# A nanobody interface on a PEGA domain-containing protein

A loop leucine, immediately followed in the chain by a strand tryptophan, marks the centre of the site examined here. The target is a PEGA domain-containing protein from Xanthocytophaga, of which the sequence below may be a single domain. The binder is a 123-residue nanobody (VHH).

Target sequence: MATPITISAFSDSGWVKVYINGDKVLHGSGTATIELDNGIHFLTYFVQGLPGDNYSVAIVDPPAELWAVKGNLKLNHTTGQHGITI

Starting nanobody sequence: QVQLVETGGGLVQAGGSLRLSCVASGGDVTISAVGWFRQAPGKERDFVAGILYLGDKLYYQDSVKGRFTISRDNAKNTVYLQMNSLKPEDTAVYYCKAGVVDLRNPGVSYHVWGRGTLVTVSS

Co-folded model of the target and the binder:
Amino acid sequence: MATPITISAFSDSGWVKVYINGDKVLHGSGTATIELDNGIHFLTYFVQGLPGDNYSVAIVDPPAELWAVKGNLKLNHTTGQHGITI
Amino acid sequence: QVQLVETGGGLVQAGGSLRLSCVASGGDVTISAVGWFRQAPGKERDFVAGILYLGDKLYYQDSVKGRFTISRDNAKNTVYLQMNSLKPEDTAVYYCKAGVVDLRNPGVSYHVWGRGTLVTVSS
């Protein structure tokens, strides 16, 4: 019923936050594993820093849910979201 | 609207090889990951191989390690599955699944499935 999802996030400044369905699962660069029930879930991420800072957010496990975003800040922040269906 | 199309399926004798392709078309998207899955009649859809573009990390189901190779060609927006030393138990419909970032809405990403391609391995 529940599927473990491993999320990895990085930013040059370390100011990255990741939420699943409104619950914070990562604060700062690092990795977290959470369990998701069947259904639709939303991953939301927020990054702050300086223009030019590198960042990434990824689902690195299970292989069925692989996804990533990688970029550089154009302003002092960015945000985004990813839909997950388990 | 982005679509994934699998090609390269067909009938092959045991011990043979096939190369599957997963091509993204339509919509403006960036692919960040691709997985290959297969579903035999009466079975659940199983993971086969995957690639996460961040760090070019590769994933393989144990039963296909050494026989299957996943690779990508960024210029063609295509991911390949080279299948060697094929066995009758590899018979299945093969699907690709992509994690994509929408270029027209850069803060939006999701997964897309292909329609499948049939691989039949005869003994």

All structures and binding effects described here are predicted by computation, and none has been measured. Numbering runs sequentially along each chain and follows no antibody scheme. Each variant carries one edit and is compared with the incumbent, the best design up to that point.

In the starting model, the nanobody's three variable loops, CDR1, CDR2 and CDR3, gather around target Leu66, Trp67 and Ala68. Its framework residues Phe47 and Phe37 rest against target Pro63 and Ala64, respectively. CDR3 also forms a salt bridge from Lys97 to target Glu65 and pairs its backbone with the target strand that carries Gln81 and Gly83.

## CDR1 and CDR2 around target Leu66

The predicted binding call for L52S is a large loss. In the starting design, Leu52 of CDR2 lies against target Leu66 and Trp67, an aliphatic side chain on a nonpolar surface. With serine there, the binder cannot be placed on the target with confidence, so no new contacts can be read. The likely explanation is that this surface depends on the close fit of leucine, which a short polar side chain cannot reproduce.

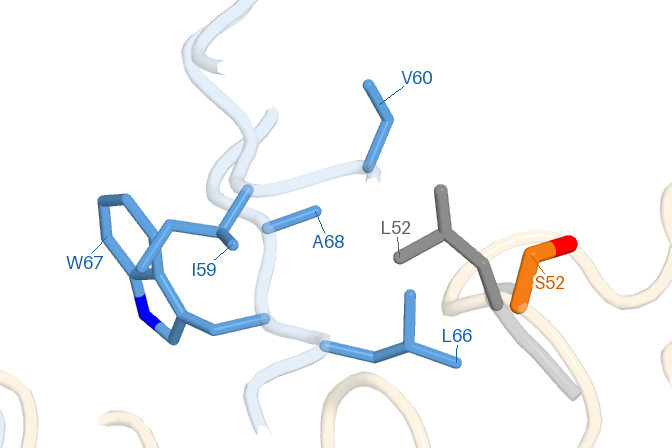
L52S laid onto the earlier design's pose, with the old side chain in gray, the new one in orange, and target Ile59, Val60, Leu66, Trp67 and Ala68 in blue. Only one of the repeated predictions is pictured each time, with dashes for its possible hydrogen bonds; the text counts only contacts that most of the models share.

Introduced into the incumbent, L52I produces a large loss in computed binding. The packing of binder Leu52 against target Leu66 and Trp67 again gives way to an uncertain arrangement of the two chains. Isoleucine matches leucine in size and nonpolar character but branches at the β-carbon, closer to the backbone. Hydrophobicity alone therefore seems insufficient here, and shape appears to matter as well.

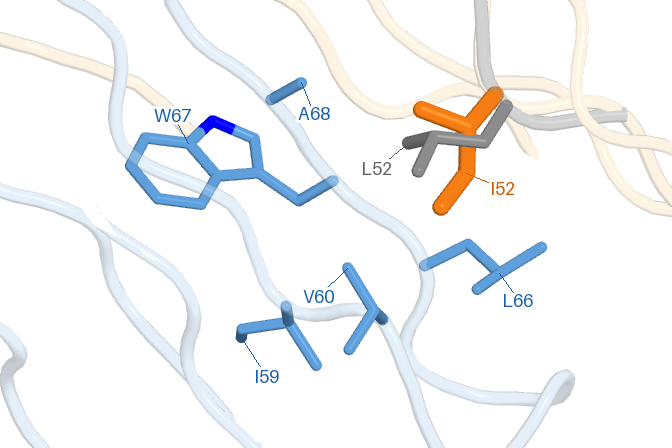
The L52I edit, shown with target Val60, Leu66 and Trp67 and their neighbours.

Carrying Y59L, the binder is predicted to be severely impaired relative to the incumbent. Tyr59 of CDR2 hydrogen-bonds to the backbone of target Val60 while leaning on target Pro63 and Leu66. A leucine side chain has neither a hydroxyl for that bond nor a flat ring to set against a proline, and the variant yields no reliable complex. Either loss could be responsible, since the edit removes both features together.

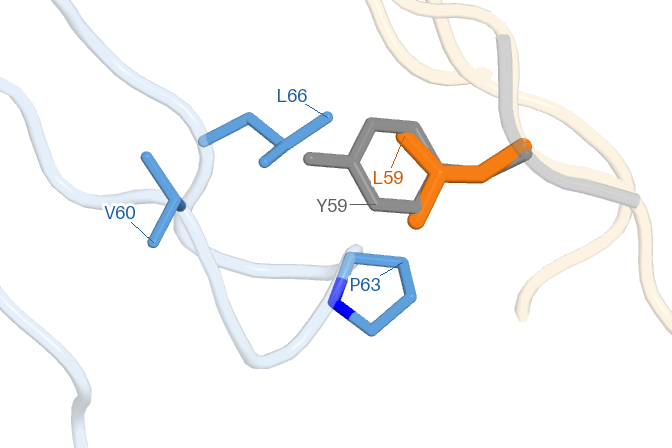
The Y59L edit beside target Val60, Pro63 and Leu66.

With A33F, the binder is also much weaker than the incumbent in modelled binding. Ala33 of CDR1 meets target Leu66 with only a methyl group, and the phenylalanine variant has no well-defined position on the target. A site that alanine already reaches probably lacks room for an aromatic ring, however nonpolar the surroundings. The starting design remains the incumbent.

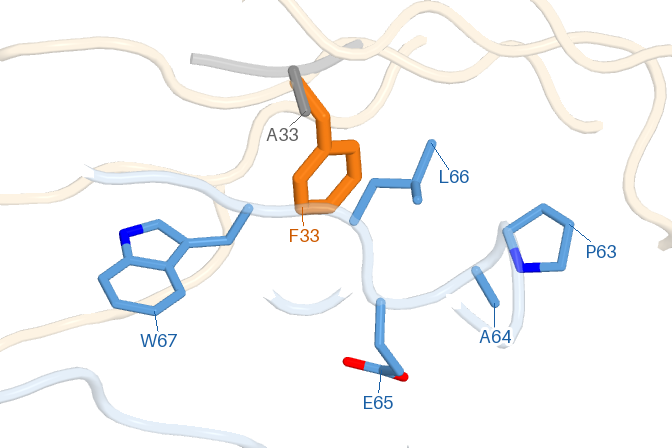
A33F superimposed on the earlier design's pose, with target residues Pro63 through Trp67.

## The outer positions of CDR1 and CDR2

Consider K57R. Relative to the incumbent, the predicted affinity of this variant is raised. Lys57 of CDR2 has no persistent contact with the target, whereas arginine just reaches target Val60. Its longer side chain and broad guanidinium group may cover a little more of the edge of the site, although so light a contact is only a partial explanation. K57R is carried forward in the new incumbent.

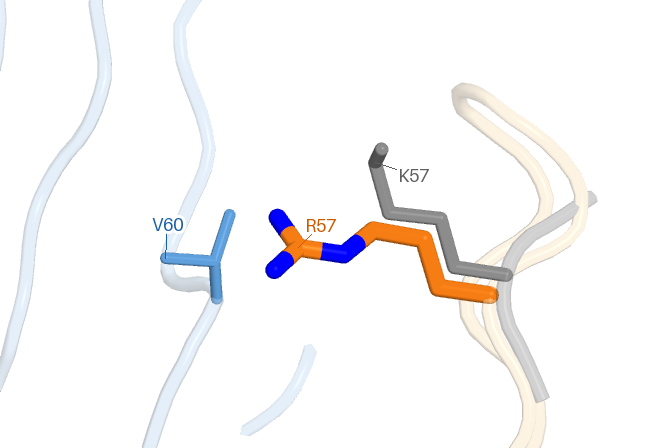
The K57R edit and target Val60.

For D28S, the computed call is a large loss of binding. Neither aspartate nor serine at this CDR1 position holds a steady contact with the target, so the interface contacts do not explain the result. An effect on loop conformation or overall charge is possible but unproven. The incumbent keeps Asp28.

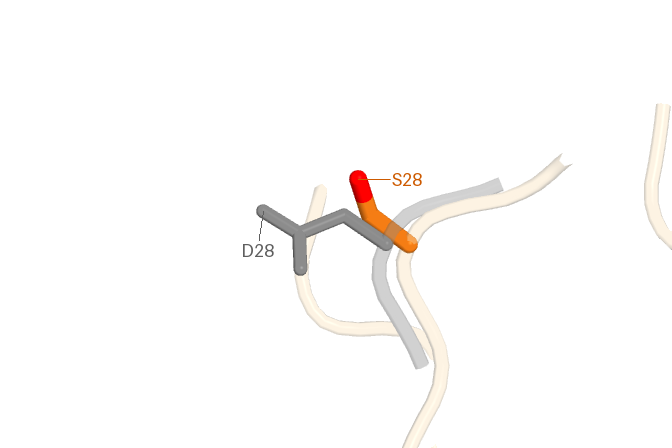
The D28S edit, with no target residue near enough to be drawn.

## The strand at target Trp67 and Ala68

Placed in the incumbent, L52F produces a steep drop in predicted binding. Binder Leu52 now nestles against target Val60 as well as Leu66 and Trp67, whereas the phenylalanine variant cannot be positioned reliably. The ring is nonpolar but larger and more rigid than the group it replaces. Taken with the serine and isoleucine variants, this suggests a space closely matched to leucine.

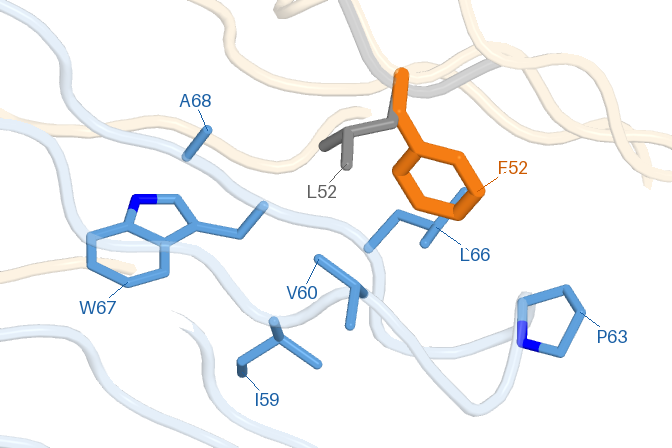
L52F overlaid on the earlier design's pose, among target Val60, Pro63, Leu66 and Trp67.

S32F makes the nanobody bind the target far worse, according to the prediction. Ser32 of CDR1 sits against target Ala68 and hydrogen-bonds to its backbone, a role suited to a small polar residue close to a strand. No trustworthy complex emerges with phenylalanine. The edit removes the hydroxyl and adds considerable bulk, and either change could disturb this close approach.

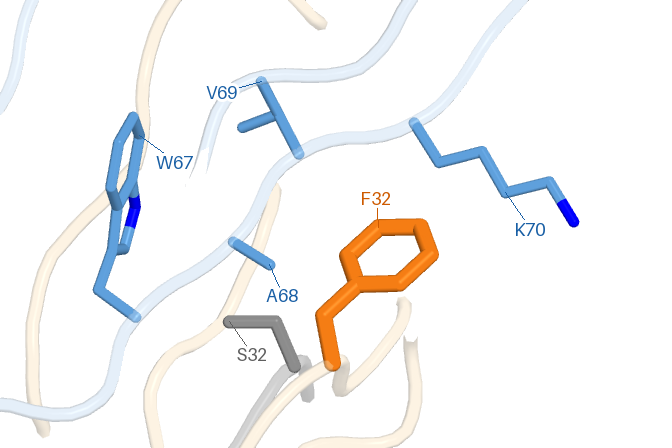
The S32F edit next to target Trp67, Ala68, Val69 and Lys70.

Carrying V100M, the binder is strongly impaired in computed binding relative to the incumbent. Val100 of CDR3 only grazes target Trp67, yet methionine leaves the placement of the binder uncertain. Losing so slight a contact hardly accounts for the effect. The compact, β-branched valine may help to shape CDR3 in a way that the long, flexible methionine does not.

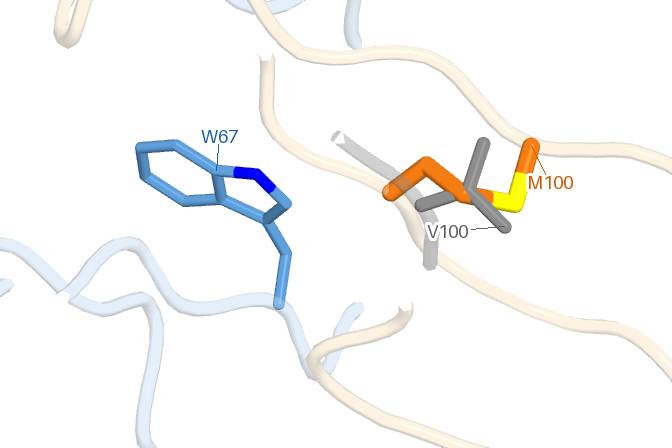
V100M laid onto the earlier design's pose, with target Trp67.

Consider V101T, at the adjacent position. Relative to the incumbent, the modelled affinity is raised. Binder Val101 packs against target Val69, while threonine instead brushes target Trp67 and Ala68. Threonine keeps the branched shape of valine and exchanges a methyl for a hydroxyl, which may suit a partly exposed position, but these lighter contacts do not themselves explain the gain. V101T joins K57R in the incumbent.

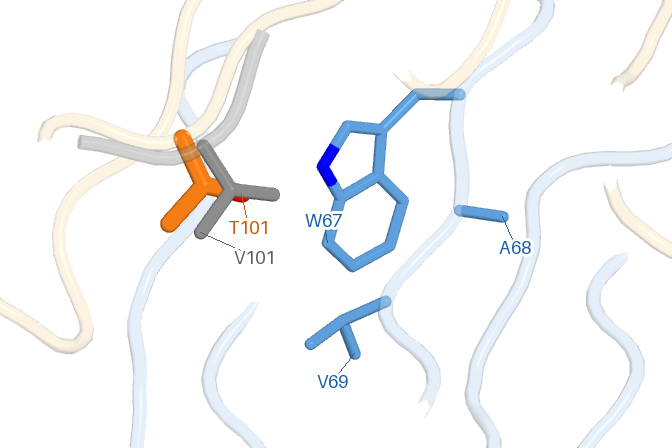
The V101T edit alongside target Trp67, Ala68 and Val69.

## CDR3 at target Gln81

The predicted call for G107S is essentially no change in binding. Gly107 of CDR3 forms a main-chain hydrogen bond with the backbone of target Gln81, and serine preserves it. That bond needs no side chain, and the added hydroxyl finds no steady target partner, which is consistent with a neutral result. The edit is not adopted.

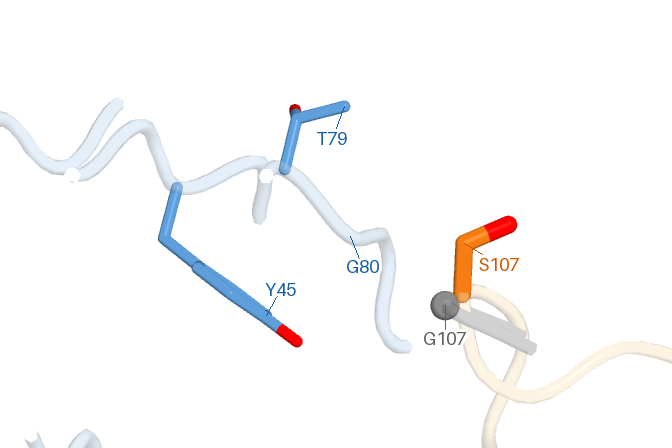
The G107S edit with target Tyr45, Thr79 and Gly80.

## The face covered by CDR2

Introduced into the incumbent, L54H produces a large loss in expected binding. Binder Leu54 lies across target Ser56, Ala68 and Lys70. Histidine stays near the same residues and also reaches target Ala58, but all of these contacts are faint. The flat, polar imidazole probably settles less well than leucine onto a surface that offers an alanine methyl and the aliphatic stem of a lysine.

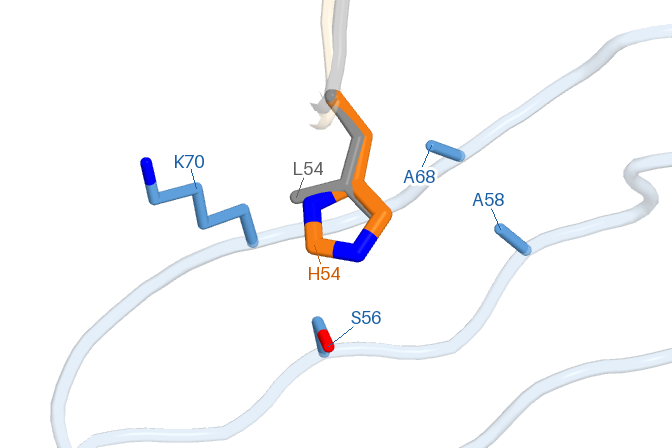
The L54H edit against target Ser56, Ala58, Ala68 and Lys70.

L52T is predicted to make the nanobody bind far worse. The contacts of binder Leu52 with target Val60, Leu66 and Trp67 are replaced by no dependable binding mode. Threonine is short and polar like serine, and β-branched like isoleucine. All four replacements at this position thus support the inference that the patch selects for the length, branching and nonpolar character of leucine together.

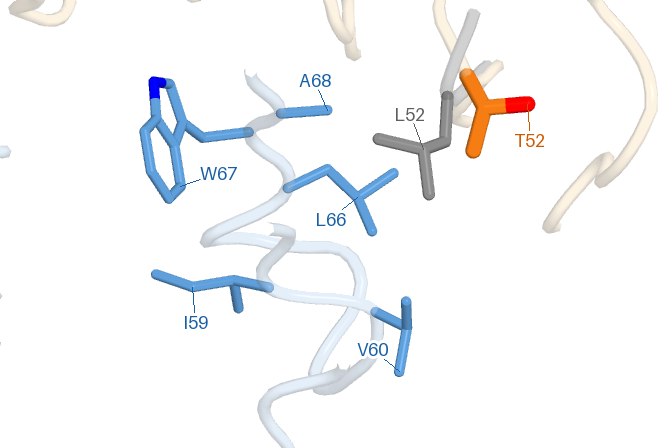
L52T superimposed on the earlier design's pose, with target Ile59, Val60, Leu66, Trp67 and Ala68.

Carrying G50V, the binder falls far below the incumbent in modelled binding. Gly50, at the start of CDR2, makes only glancing contact with target Leu66, and the valine variant has no convincing placement. Glycine fits where other residues cannot, so the added branch plausibly crowds either the target loop or neighbouring binder side chains.

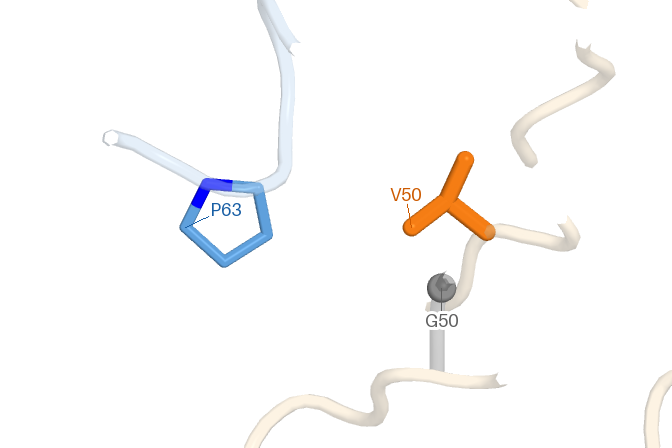
The G50V edit and target Pro63.

Consider I51N. Relative to the incumbent, the predicted affinity is sharply lowered. The marginal contact of binder Ile51 with target Leu66 disappears, and over in CDR3, Ser109 stops packing against target His82. In nanobodies this isoleucine usually points into the domain's own core. A polar amide there may loosen the support beneath the binding loops, which would fit a change appearing away from the edit. The incumbent still carries only K57R and V101T.

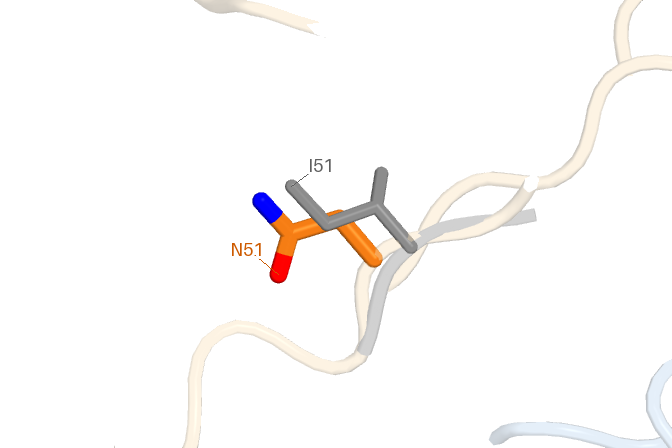
The I51N edit, without any target residue close enough to appear.

## CDR3 along target Trp67, Gln81 and His82

The computed binding call for G99P is a gain. Binder Gly99 only skims target Leu66, whereas proline packs against target Trp67. Its ring offers a nonpolar surface well suited to an indole, and its restricted backbone may also steady CDR3. Binder Ser109 gives up its packing against target Trp67 and His82 but keeps its hydrogen bonds to both, and the exchange appears favorable overall. G99P enters the incumbent.

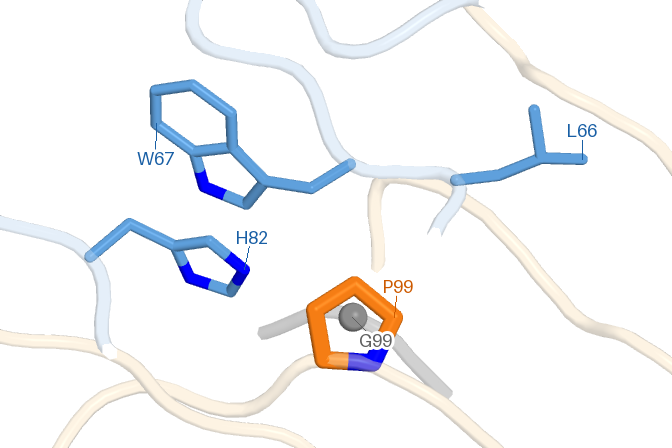
The G99P edit among target Leu66, Trp67 and His82.

Introduced into this proline-bearing incumbent, G107S produces no appreciable change in predicted binding. Glycine and serine again make the same backbone hydrogen bond to target Gln81. The agreement between the two backgrounds suggests that this position contributes mainly through its main chain. The binder retains Gly107.

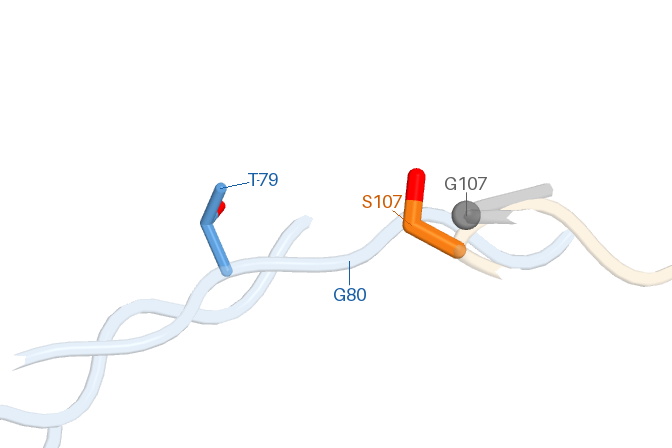
The G107S edit beside target Thr79 and Gly80.

## The assembled interface

The best design overall combines K57R, V101T and G99P. Its predicted binding is far better than that of the starting nanobody, and its interface is modelled with confidence.

Final nanobody sequence: QVQLVETGGGLVQAGGSLRLSCVASGGDVTISAVGWFRQAPGKERDFVAGILYLGDRLYYQDSVKGRFTISRDNAKNTVYLQMNSLKPEDTAVYYCKAPVTDLRNPGVSYHVWGRGTLVTVSS

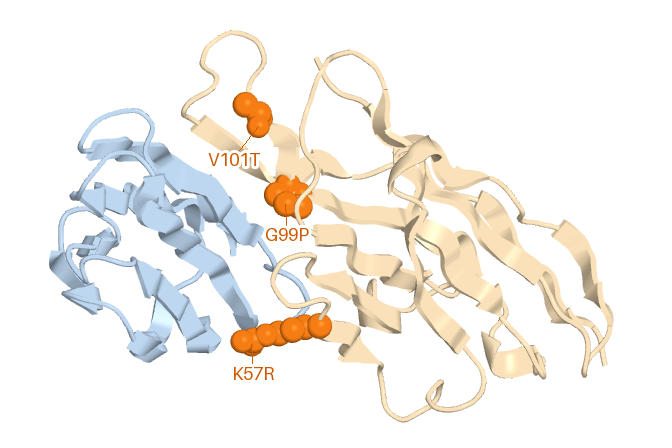
The whole final complex, with the target in pale blue, the binder in pale orange, and the side chains changed by K57R, G99P and V101T as orange spheres.

## What the target wants from a binder

The predictions favor a closely fitted nonpolar centre over target Val60, Leu66 and Trp67. On the binder, this means leucine at position 52, a small residue such as alanine at 33 and glycine at 50, with another leucine at 54 covering target Ala68 and its neighbours. They also favor binder Ser32 and Tyr59, whose side chains combine packing with hydrogen bonds to the target backbone.

In CDR3, the preferred residues are proline at 99, against target Trp67, followed by valine at 100 and threonine at 101. Position 107 accepts glycine or serine, and at the rim of CDR2, position 57 does better with arginine than lysine. The modelled interface also includes binder Phe37, Phe47, Lys97 and His111 along the target loop from Pro63 to Leu66, and binder Ser109 along the strand from Gln81 to Gly83. No variant tests these positions.

The predictions disfavor added bulk at binder positions 32, 33 and 50, a change of shape or polarity at 52, histidine at 54 and leucine in place of Tyr59. They also advise against treating a lack of close contact as freedom to edit: binder Asp28, Ile51 and Val100 touch the target little or not at all, yet the replacement tried at each brings a large computed loss.